The target, a lytic transglycosylase domain-containing protein from Chromatiaceae, has this sequence: MRLVAAASASQAIPTSLAATARSTPAPTVAATSTRFLEGTLWAAIARRHGLDPYLLYAVALQETRHRAGPHTSAPWPYALRGPKGAQFPGSRQAAERALRQLMTRHRRQAIDVGLMQINLYWHGDKVADPVQLLDACTNLEIAAEILAEAIRSAPGDRELGVGRYHHWKDPAIARAYGRRVLRMVRAMMAPE
The starting design, a 63-residue minibinder, is: MREIYEKYQKKKDELKAKFLEKLKNAKDEEEREEAEIRFMVKTGILLNKMYKEVAKALEEEEQ

Predicted structure:
Amino acid sequence: MRLVAAASASQAIPTSLAATARSTPAPTVAATSTRFLEGTLWAAIARRHGLDPYLLYAVALQETRHRAGPHTSAPWPYALRGPKGAQFPGSRQAAERALRQLMTRHRRQAIDVGLMQINLYWHGDKVADPVQLLDACTNLEIAAEILAEAIRSAPGDRELGVGRYHHWKDPAIARAYGRRVLRMVRAMMAPE
Amino acid sequence: MREIYEKYQKKKDELKAKFLEKLKNAKDEEEREEAEIRFMVKTGILLNKMYKEVAKALEEEEQ
Repeated sequence: MRLVAAASASQAIPTSLAATARSTPAPTVAATSTRFLEGTLWAAIARRHGLDPYLLYAVALQETRHRAGPHTSAPWPYALRGPKGAQFPGSRQAAERALRQLMTRHRRQAIDVGLMQINLYWHGDKVADPVQLLDACTNLEIAAEILAEAIRSAPGDRELGVGRYHHWKDPAIARAYGRRVLRMVRAMMAPE
Repeated sequence: MREIYEKYQKKKDELKAKFLEKLKNAKDEEEREEAEIRFMVKTGILLNKMYKEVAKALEEEEQ
């Protein structure tokens, strides 16, 4: 059943997102701290950038909440945010069309793209074409670089550093975001 | 493949129902934030489990 039905069902969960969850073998880390992310692209990319895999994944979850609302909780490689709200196209082709429409109608400041909700105004110059941000691996690599830079900008102040991924200039907004992300990291590491 | 998605959709619905109940009963902003964080974390863990099952099913269909 990898047929049309599986492809249609996987429009919400494309092969690239499944590969994101199962891709590169992770280097050995304390087994209890990376258990459900072990062997995923999250773990591989996070470690390549000197990041905790749980931190990177927590940012992904928080971006879903901030862009789509508190009842939406799934990172999506084709997620788009524009002035009128979030869209979740089910295919790469549909996502490219939606992204081009957003870019035609709206300023880059108002457009966030892909798995980690990368803003086109602040970070769009990191790719030759914004549609490249619809690739989960490309998006996650760029996001990991941004997060690592944000953390380095505030040594000794983890809440502010993490929060600068979301909002660089306003410390109150940044700290609120960072505090929530760090609480998620702790919750991921606590047994249920 | 459809069975995997249906199984995980049912589990997501159960998580959402528990989350909404916790929100309804939350006494202050701290309890609301904790409920949201737990919901997002549990859903994220569930999502990764589903992806691993999907990837395995696709691999088995390579024959």

Enzymes of this family cut the glycan strands of the bacterial cell wall. The binder is built around two helices, and the second supplies most of the interface. The site combines helical target residues (W42, Y57, L61, Q62, R65, R180, R183, M184, A187, M188) with loops that include R22, F36, L37, E38, P70, H71, S73 and A74. It offers two kinds of chemistry: a positive patch of R65, R180 and R183, and greasy surface around F36, L61, M184 and M188. In the starting design, E30, E33, E34 and E36 form salt bridges with the arginines, while I37, M40, V41, I45 and L47 pack on nonpolar neighbors. No one has measured any of this binding; the structures are models and the outcomes are computed predictions.

The first mutant carries three substitutions, Y5→R, T43→V and Y51→G. It is predicted to bind more weakly than the starting design, which stays the best design so far. In that design Y5, on the first helix, packs on the target's I13; T43 packs on S73; and Y51, on the second helix, covers I13, L17 and A18. The mutant has no reliably modelled pose, so its new contacts can't be read. Losing two aromatic side chains from a nonpolar patch may contribute, but the three changes can't be separated.

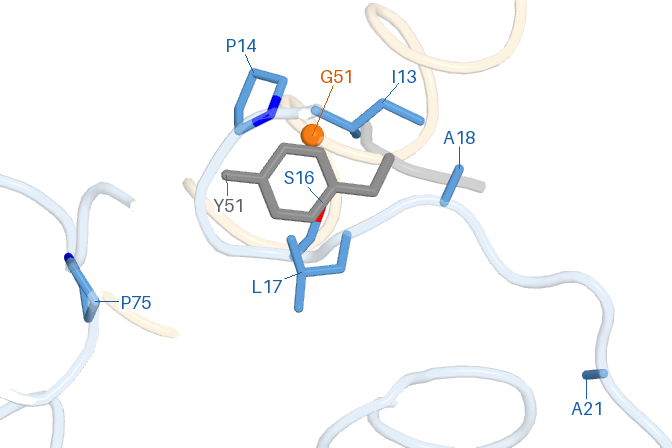
Y51→G beside the target's I13, L17 and A18, with the old side chain in gray, the new residue in orange and the target's residues in blue. Throughout, dashed lines are the polar contacts of just the one model drawn; a bond that most other predictions lack is treated as absent in the text.

The next mutant combines Y5→L, F19→L and I37→V, and its predicted affinity falls far below that of the starting design. F19 packs on the target's H71 from the first helix, and I37 lies against R180, R183 and M184 from the second. All three substitutions shrink a nonpolar side chain, which probably means less buried surface. Again the model settles on no dependable pose, and the blame can't be divided.

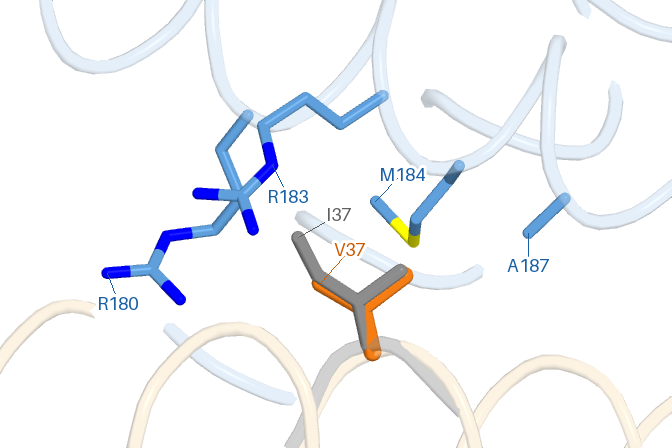
I37→V, laid onto the earlier design's pose, near the target's R180, R183 and M184.

K16→F and K56→R come next, and together they are computed to be unfavorable. Neither lysine has a steady contact with the target in the starting design, so no lost interaction accounts for the drop. The mutant's placement is too uncertain to show what F16 or R56 would do.

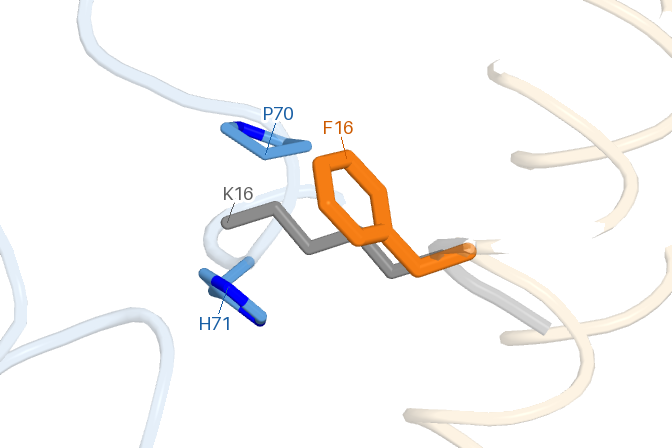
K16→F near the target's P70 and H71.

Y51→G returns, now paired with E62→H, and this mutant also scores below the starting design. E62 has no steady target contact, whereas Y51 packs on I13, L17 and A18. Glycine has no side chain to replace that packing, and it also tends to loosen a helix; either could matter here. The pose is not confident enough to decide.

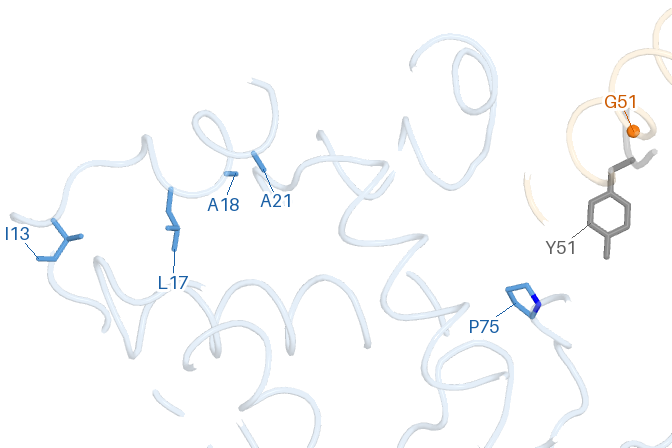
Y51→G near the target's I13, L17 and A18.

Another mutant takes K42→T, K52→Y and E61→P, and is expected to reduce affinity. K42 forms a salt bridge with the target's E192, and the side chain of K52 hydrogen-bonds to the backbone of F36; E61 touches nothing steadily. Threonine can't keep the charge pairing with E192, which is a plausible part of the loss. Proline is also a poor fit within a helix, so the cause remains shared, and the pose is unreliable.

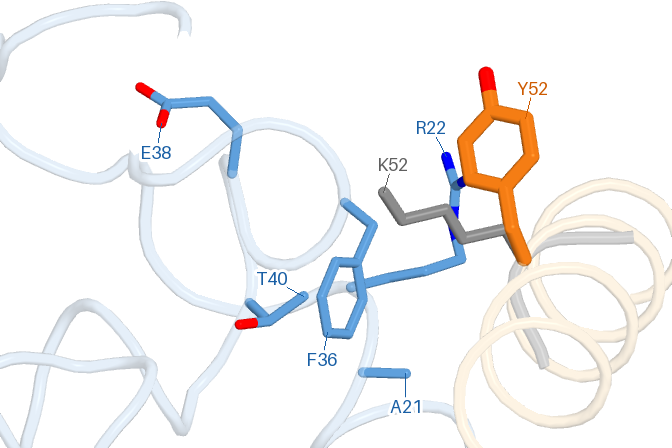
K52→Y, laid onto the earlier design's pose, near the target's F36, E38 and T40.

With Y5→L and F39→N, the prediction is essentially unchanged, and the starting design is kept. L5 still packs on the target's I13, as Y5 does, and V54 now joins it there. F39 only grazes P70 and H71, and N39 loses even that. A nonpolar residue at position 5 appears to be enough for I13, at least in this pairing.

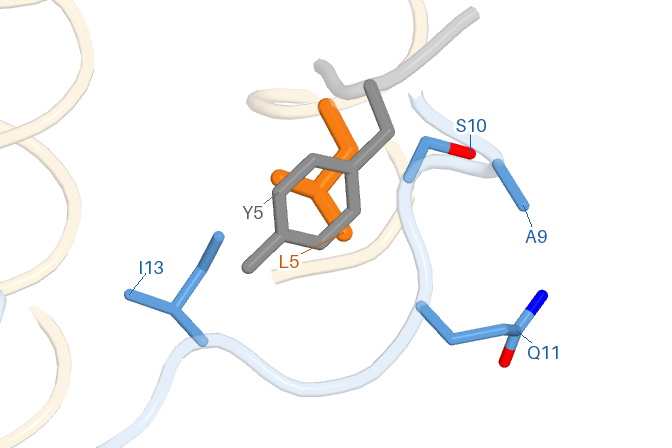
Y5→L near the target's I13, with A9, S10 and Q11 also drawn.

Y5→W, N48→K and Q63→R are combined in the following mutant, which is predicted to bind far more weakly. N48, on the second helix, packs on the target's F36 and hydrogen-bonds to Y57. A lysine there brings a long, charged chain to a largely aromatic spot, which may be costly. Q63 has no steady contact at the start, and the mutant's own pose is not trustworthy, so this remains a suspicion.

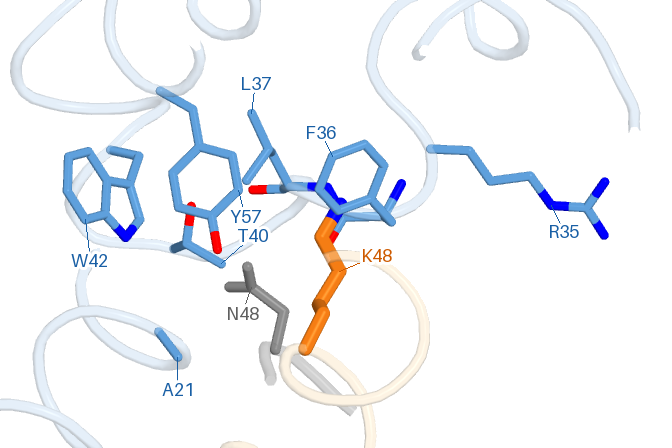
N48→K, laid onto the earlier design's pose, near the target's F36, W42 and Y57.

L20→Q and K42→R give a mutant that is predicted to bind more tightly than the starting design, so both substitutions are carried forward. Position 20 has no steady target contact before or after. At position 42, the lysine's salt bridge with E192 gives way to packing on E192 and a side-chain hydrogen bond to its backbone. Arginine's larger polar group may hold this end of the target better. Y5 also gains packing on V4, while T43 loses S73, so the gain isn't assigned to one change.

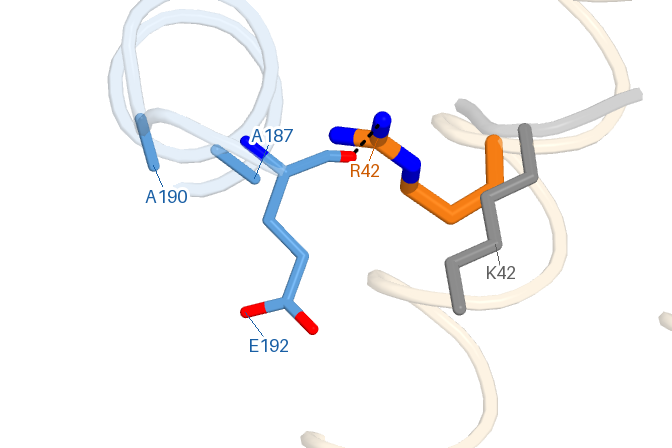
K42→R near the target's A187, A190 and E192.

V41→A and E61→D follow, and this mutant scores above the best design so far, so it takes over that role. V41 sits on the second helix against the target's M184, A187 and M188; the smaller A41 keeps A187 and M188 but drops M184. I45 picks up M188, while E33 loses its packing on R183. Position 61 has no steady contact either way. These mixed exchanges don't clearly explain the improvement.

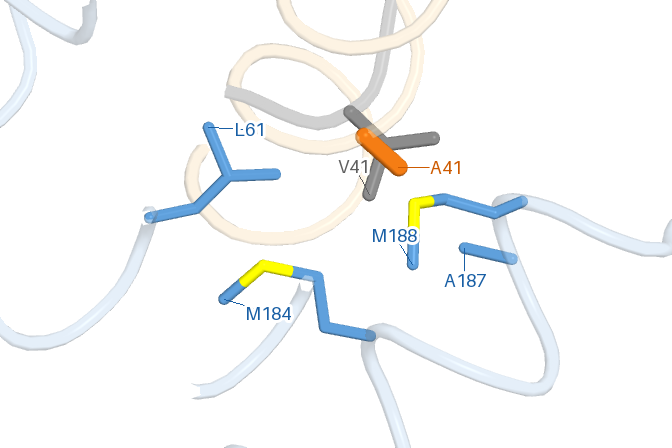
V41→A near the target's L61, M184, A187 and M188.

I37→V is tried again, this time with A41→V, which restores the original valine. The pair is computed to be strongly unfavorable, and neither substitution is kept. I37 packs on R180, R183 and M184, and the shorter valine probably fills that space less well. V41 is the starting residue, so I37→V draws more suspicion, but the uncertain pose leaves the question open.

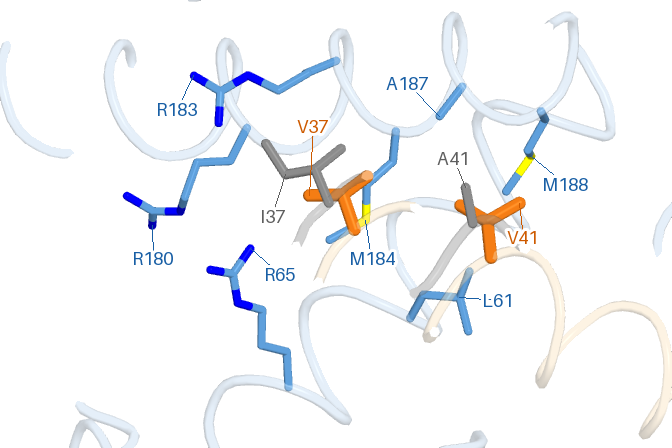
I37→V and A41→V near the target's R180, R183, M184, A187 and M188.

The mutant with F19→L, E34→S and E59→Q is expected to reduce affinity greatly. L19 loses the packing on H71 that F19 provides. E34 only grazes R183, and S34 grazes A187 instead; E59 has no steady contact before or after. Serine removes a negative charge near an arginine, which could hurt, but the whole binder also adopts a different pose, so a residue-by-residue account would be unsafe.

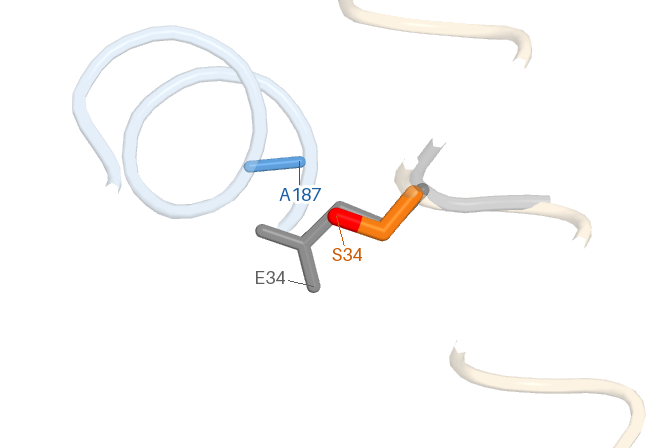
E34→S near the target's A187, with the old binder laid onto the new pose.

K16→Q, E33→I and I45→L make up another mutant, and its predicted affinity is far lower than that of the best design so far. E33 forms salt bridges with both R180 and R183, I45 packs on F36 and M188, and K16 now packs on H71. Isoleucine can't pair with the two arginines, so the loss of E33's charge is a likely contributor. The new pose is too doubtful to confirm it.

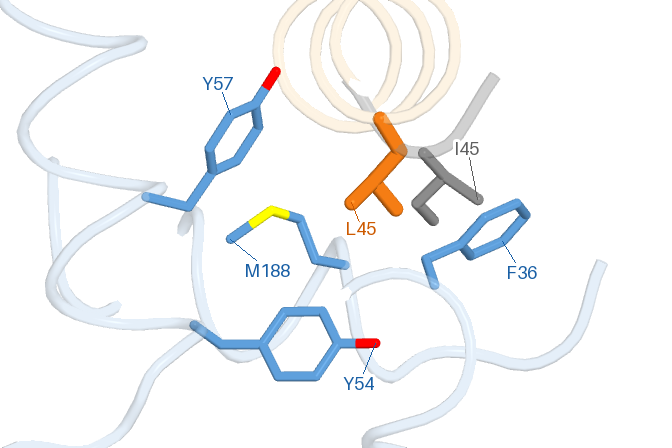
I45→L near the target's F36, Y57 and M188.

F19→S, N48→A and L58→W together leave the predicted affinity about where it was, and none is carried forward. S19 gives up H71. A48 still packs on F36 and Y57, though it can't make the side-chain hydrogen bond to Y57 that N48 makes. W58 grazes T15 and R22, and K49 newly packs on F36. The gains and losses may offset one another.

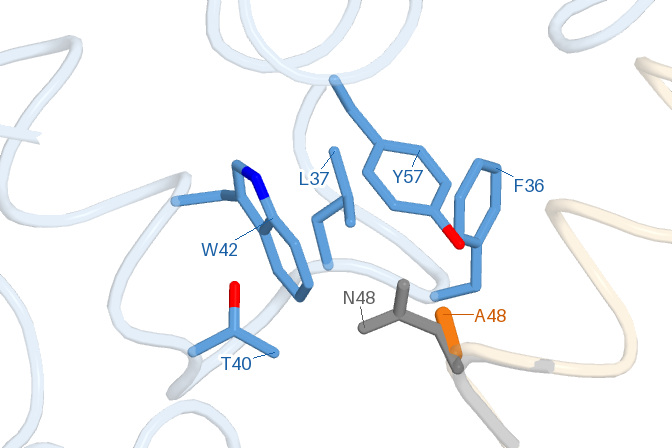
N48→A near the target's F36, W42 and Y57.

A41→V, N48→I and Y51→Q come together in a mutant that is predicted to bind more tightly, and all three are kept. V41 regains M184 while holding A187 and M188. I48 gives up the hydrogen bond to Y57 but packs on F36, L37 and Y57, a sensible match of greasy side chain to greasy surface. Q51 loses the tyrosine's contacts with I13 and L17, and I45 loses M188. The added nonpolar packing may outweigh those losses, though the three effects can't be isolated.

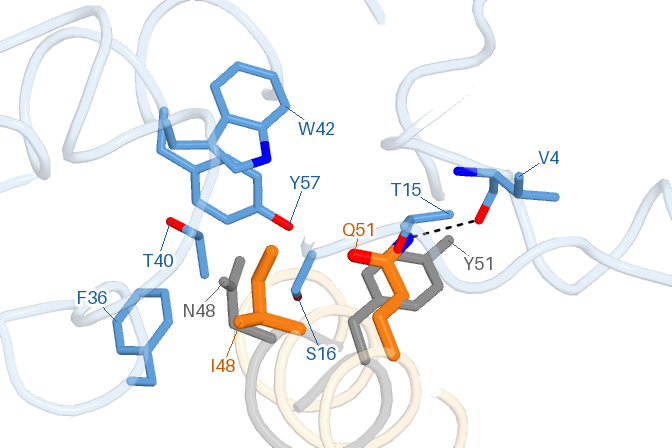
N48→I and Y51→Q, with the target's V4, T15, S16, F36, W42 and Y57.

I45→L and K52→R are paired next, and the mutant scores below the best design so far. L45 still packs on F36, and R52 keeps K52's side-chain hydrogen bonds to the backbone of F36 and E38. The listed contacts therefore don't explain the decline.

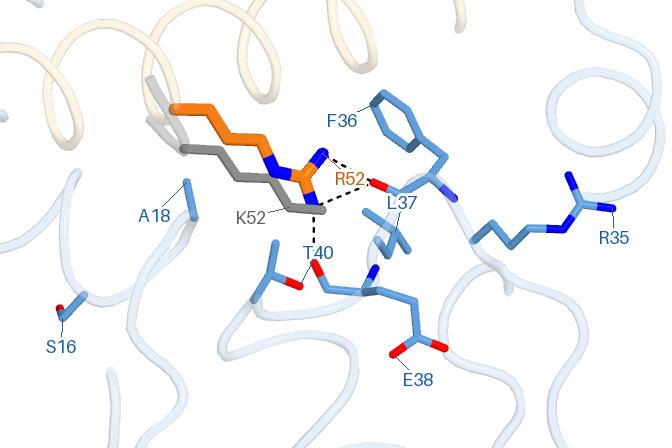
K52→R near the target's F36, E38 and T40.

M40→E, L47→Y and K52→Y are combined in a mutant that is predicted to bind far more weakly, so the best design so far stands. M40 packs on L61, R65 and M184, L47 packs on A74, and K52 hydrogen-bonds to the backbone of F36 and E38. Putting a charge at position 40 probably sacrifices its nonpolar packing, even with R65 nearby. All three contacts are at risk at once, and the mutant's pose is unreliable.

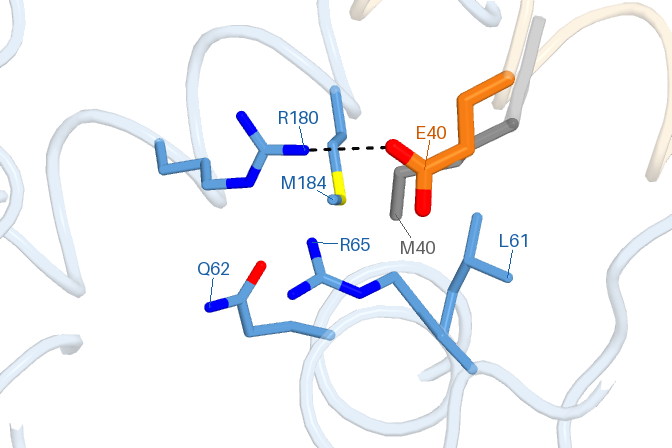
M40→E near the target's L61, R65, R180 and M184.

The best design overall is the mutant that introduced I48 and Q51. It differs from the starting design by L20→Q, K42→R, N48→I, Y51→Q and E61→D, with position 41 back to its original valine, and it is predicted to bind far more tightly than the start. Its sequence is: MREIYEKYQKKKDELKAKFQEKLKNAKDEEEREEAEIRFMVRTGILLIKMQKEVAKALEEDEQ

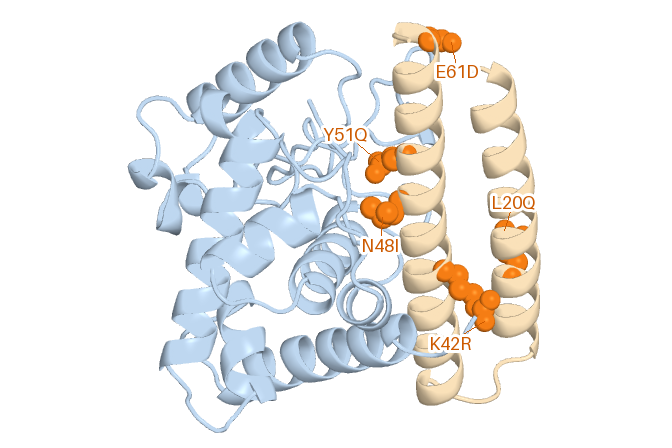
The whole final complex, with the target in pale blue, the binder in pale orange and the side chains that differ from the start as orange spheres.

The predictions favor a binder whose second helix matches both sides of this site. Toward the target's R180, R183 and R65, it wants acids: E30, E33 and E36 all form salt bridges in the final model, and the one mutant that replaces E33 falls sharply, though alongside other changes. Between and beside those charges, it wants well-fitted nonpolar side chains. I37 looks worth keeping, since both mutants with valine there do much worse, and M40 and L47 are best left nonpolar. Position 41 is more forgiving: alanine and valine each appear in improved mutants.

Position 48 faces F36, L37 and Y57. Isoleucine appears in an improved mutant, alanine in a neutral one and lysine in a much weaker one, so a nonpolar residue is the safer choice. K52 merits caution because every mutant that changes it does worse, even when arginine preserves the hydrogen bonds. I45→L likewise appears only in weaker mutants. At position 42, arginine is favored over threonine for meeting E192, with the caveat that each arrives with partners.

The edge near I13 is less demanding. Leucine can stand in for Y5 without a clear cost in one pairing, and Y51 can become glutamine in an improved mutant, whereas both mutants with glycine there are weaker. Losing the aromatic ring is therefore not enough to explain those failures; glycine's effect on the helix is a reasonable suspect. F19's contact with H71 also looks dispensable, since one mutant without it holds level. What to avoid, then, is removing acids that face the arginines, placing charge in the greasy patches, trimming I37, or putting glycine or proline in the second helix, with the proline warning resting on a single combined mutant.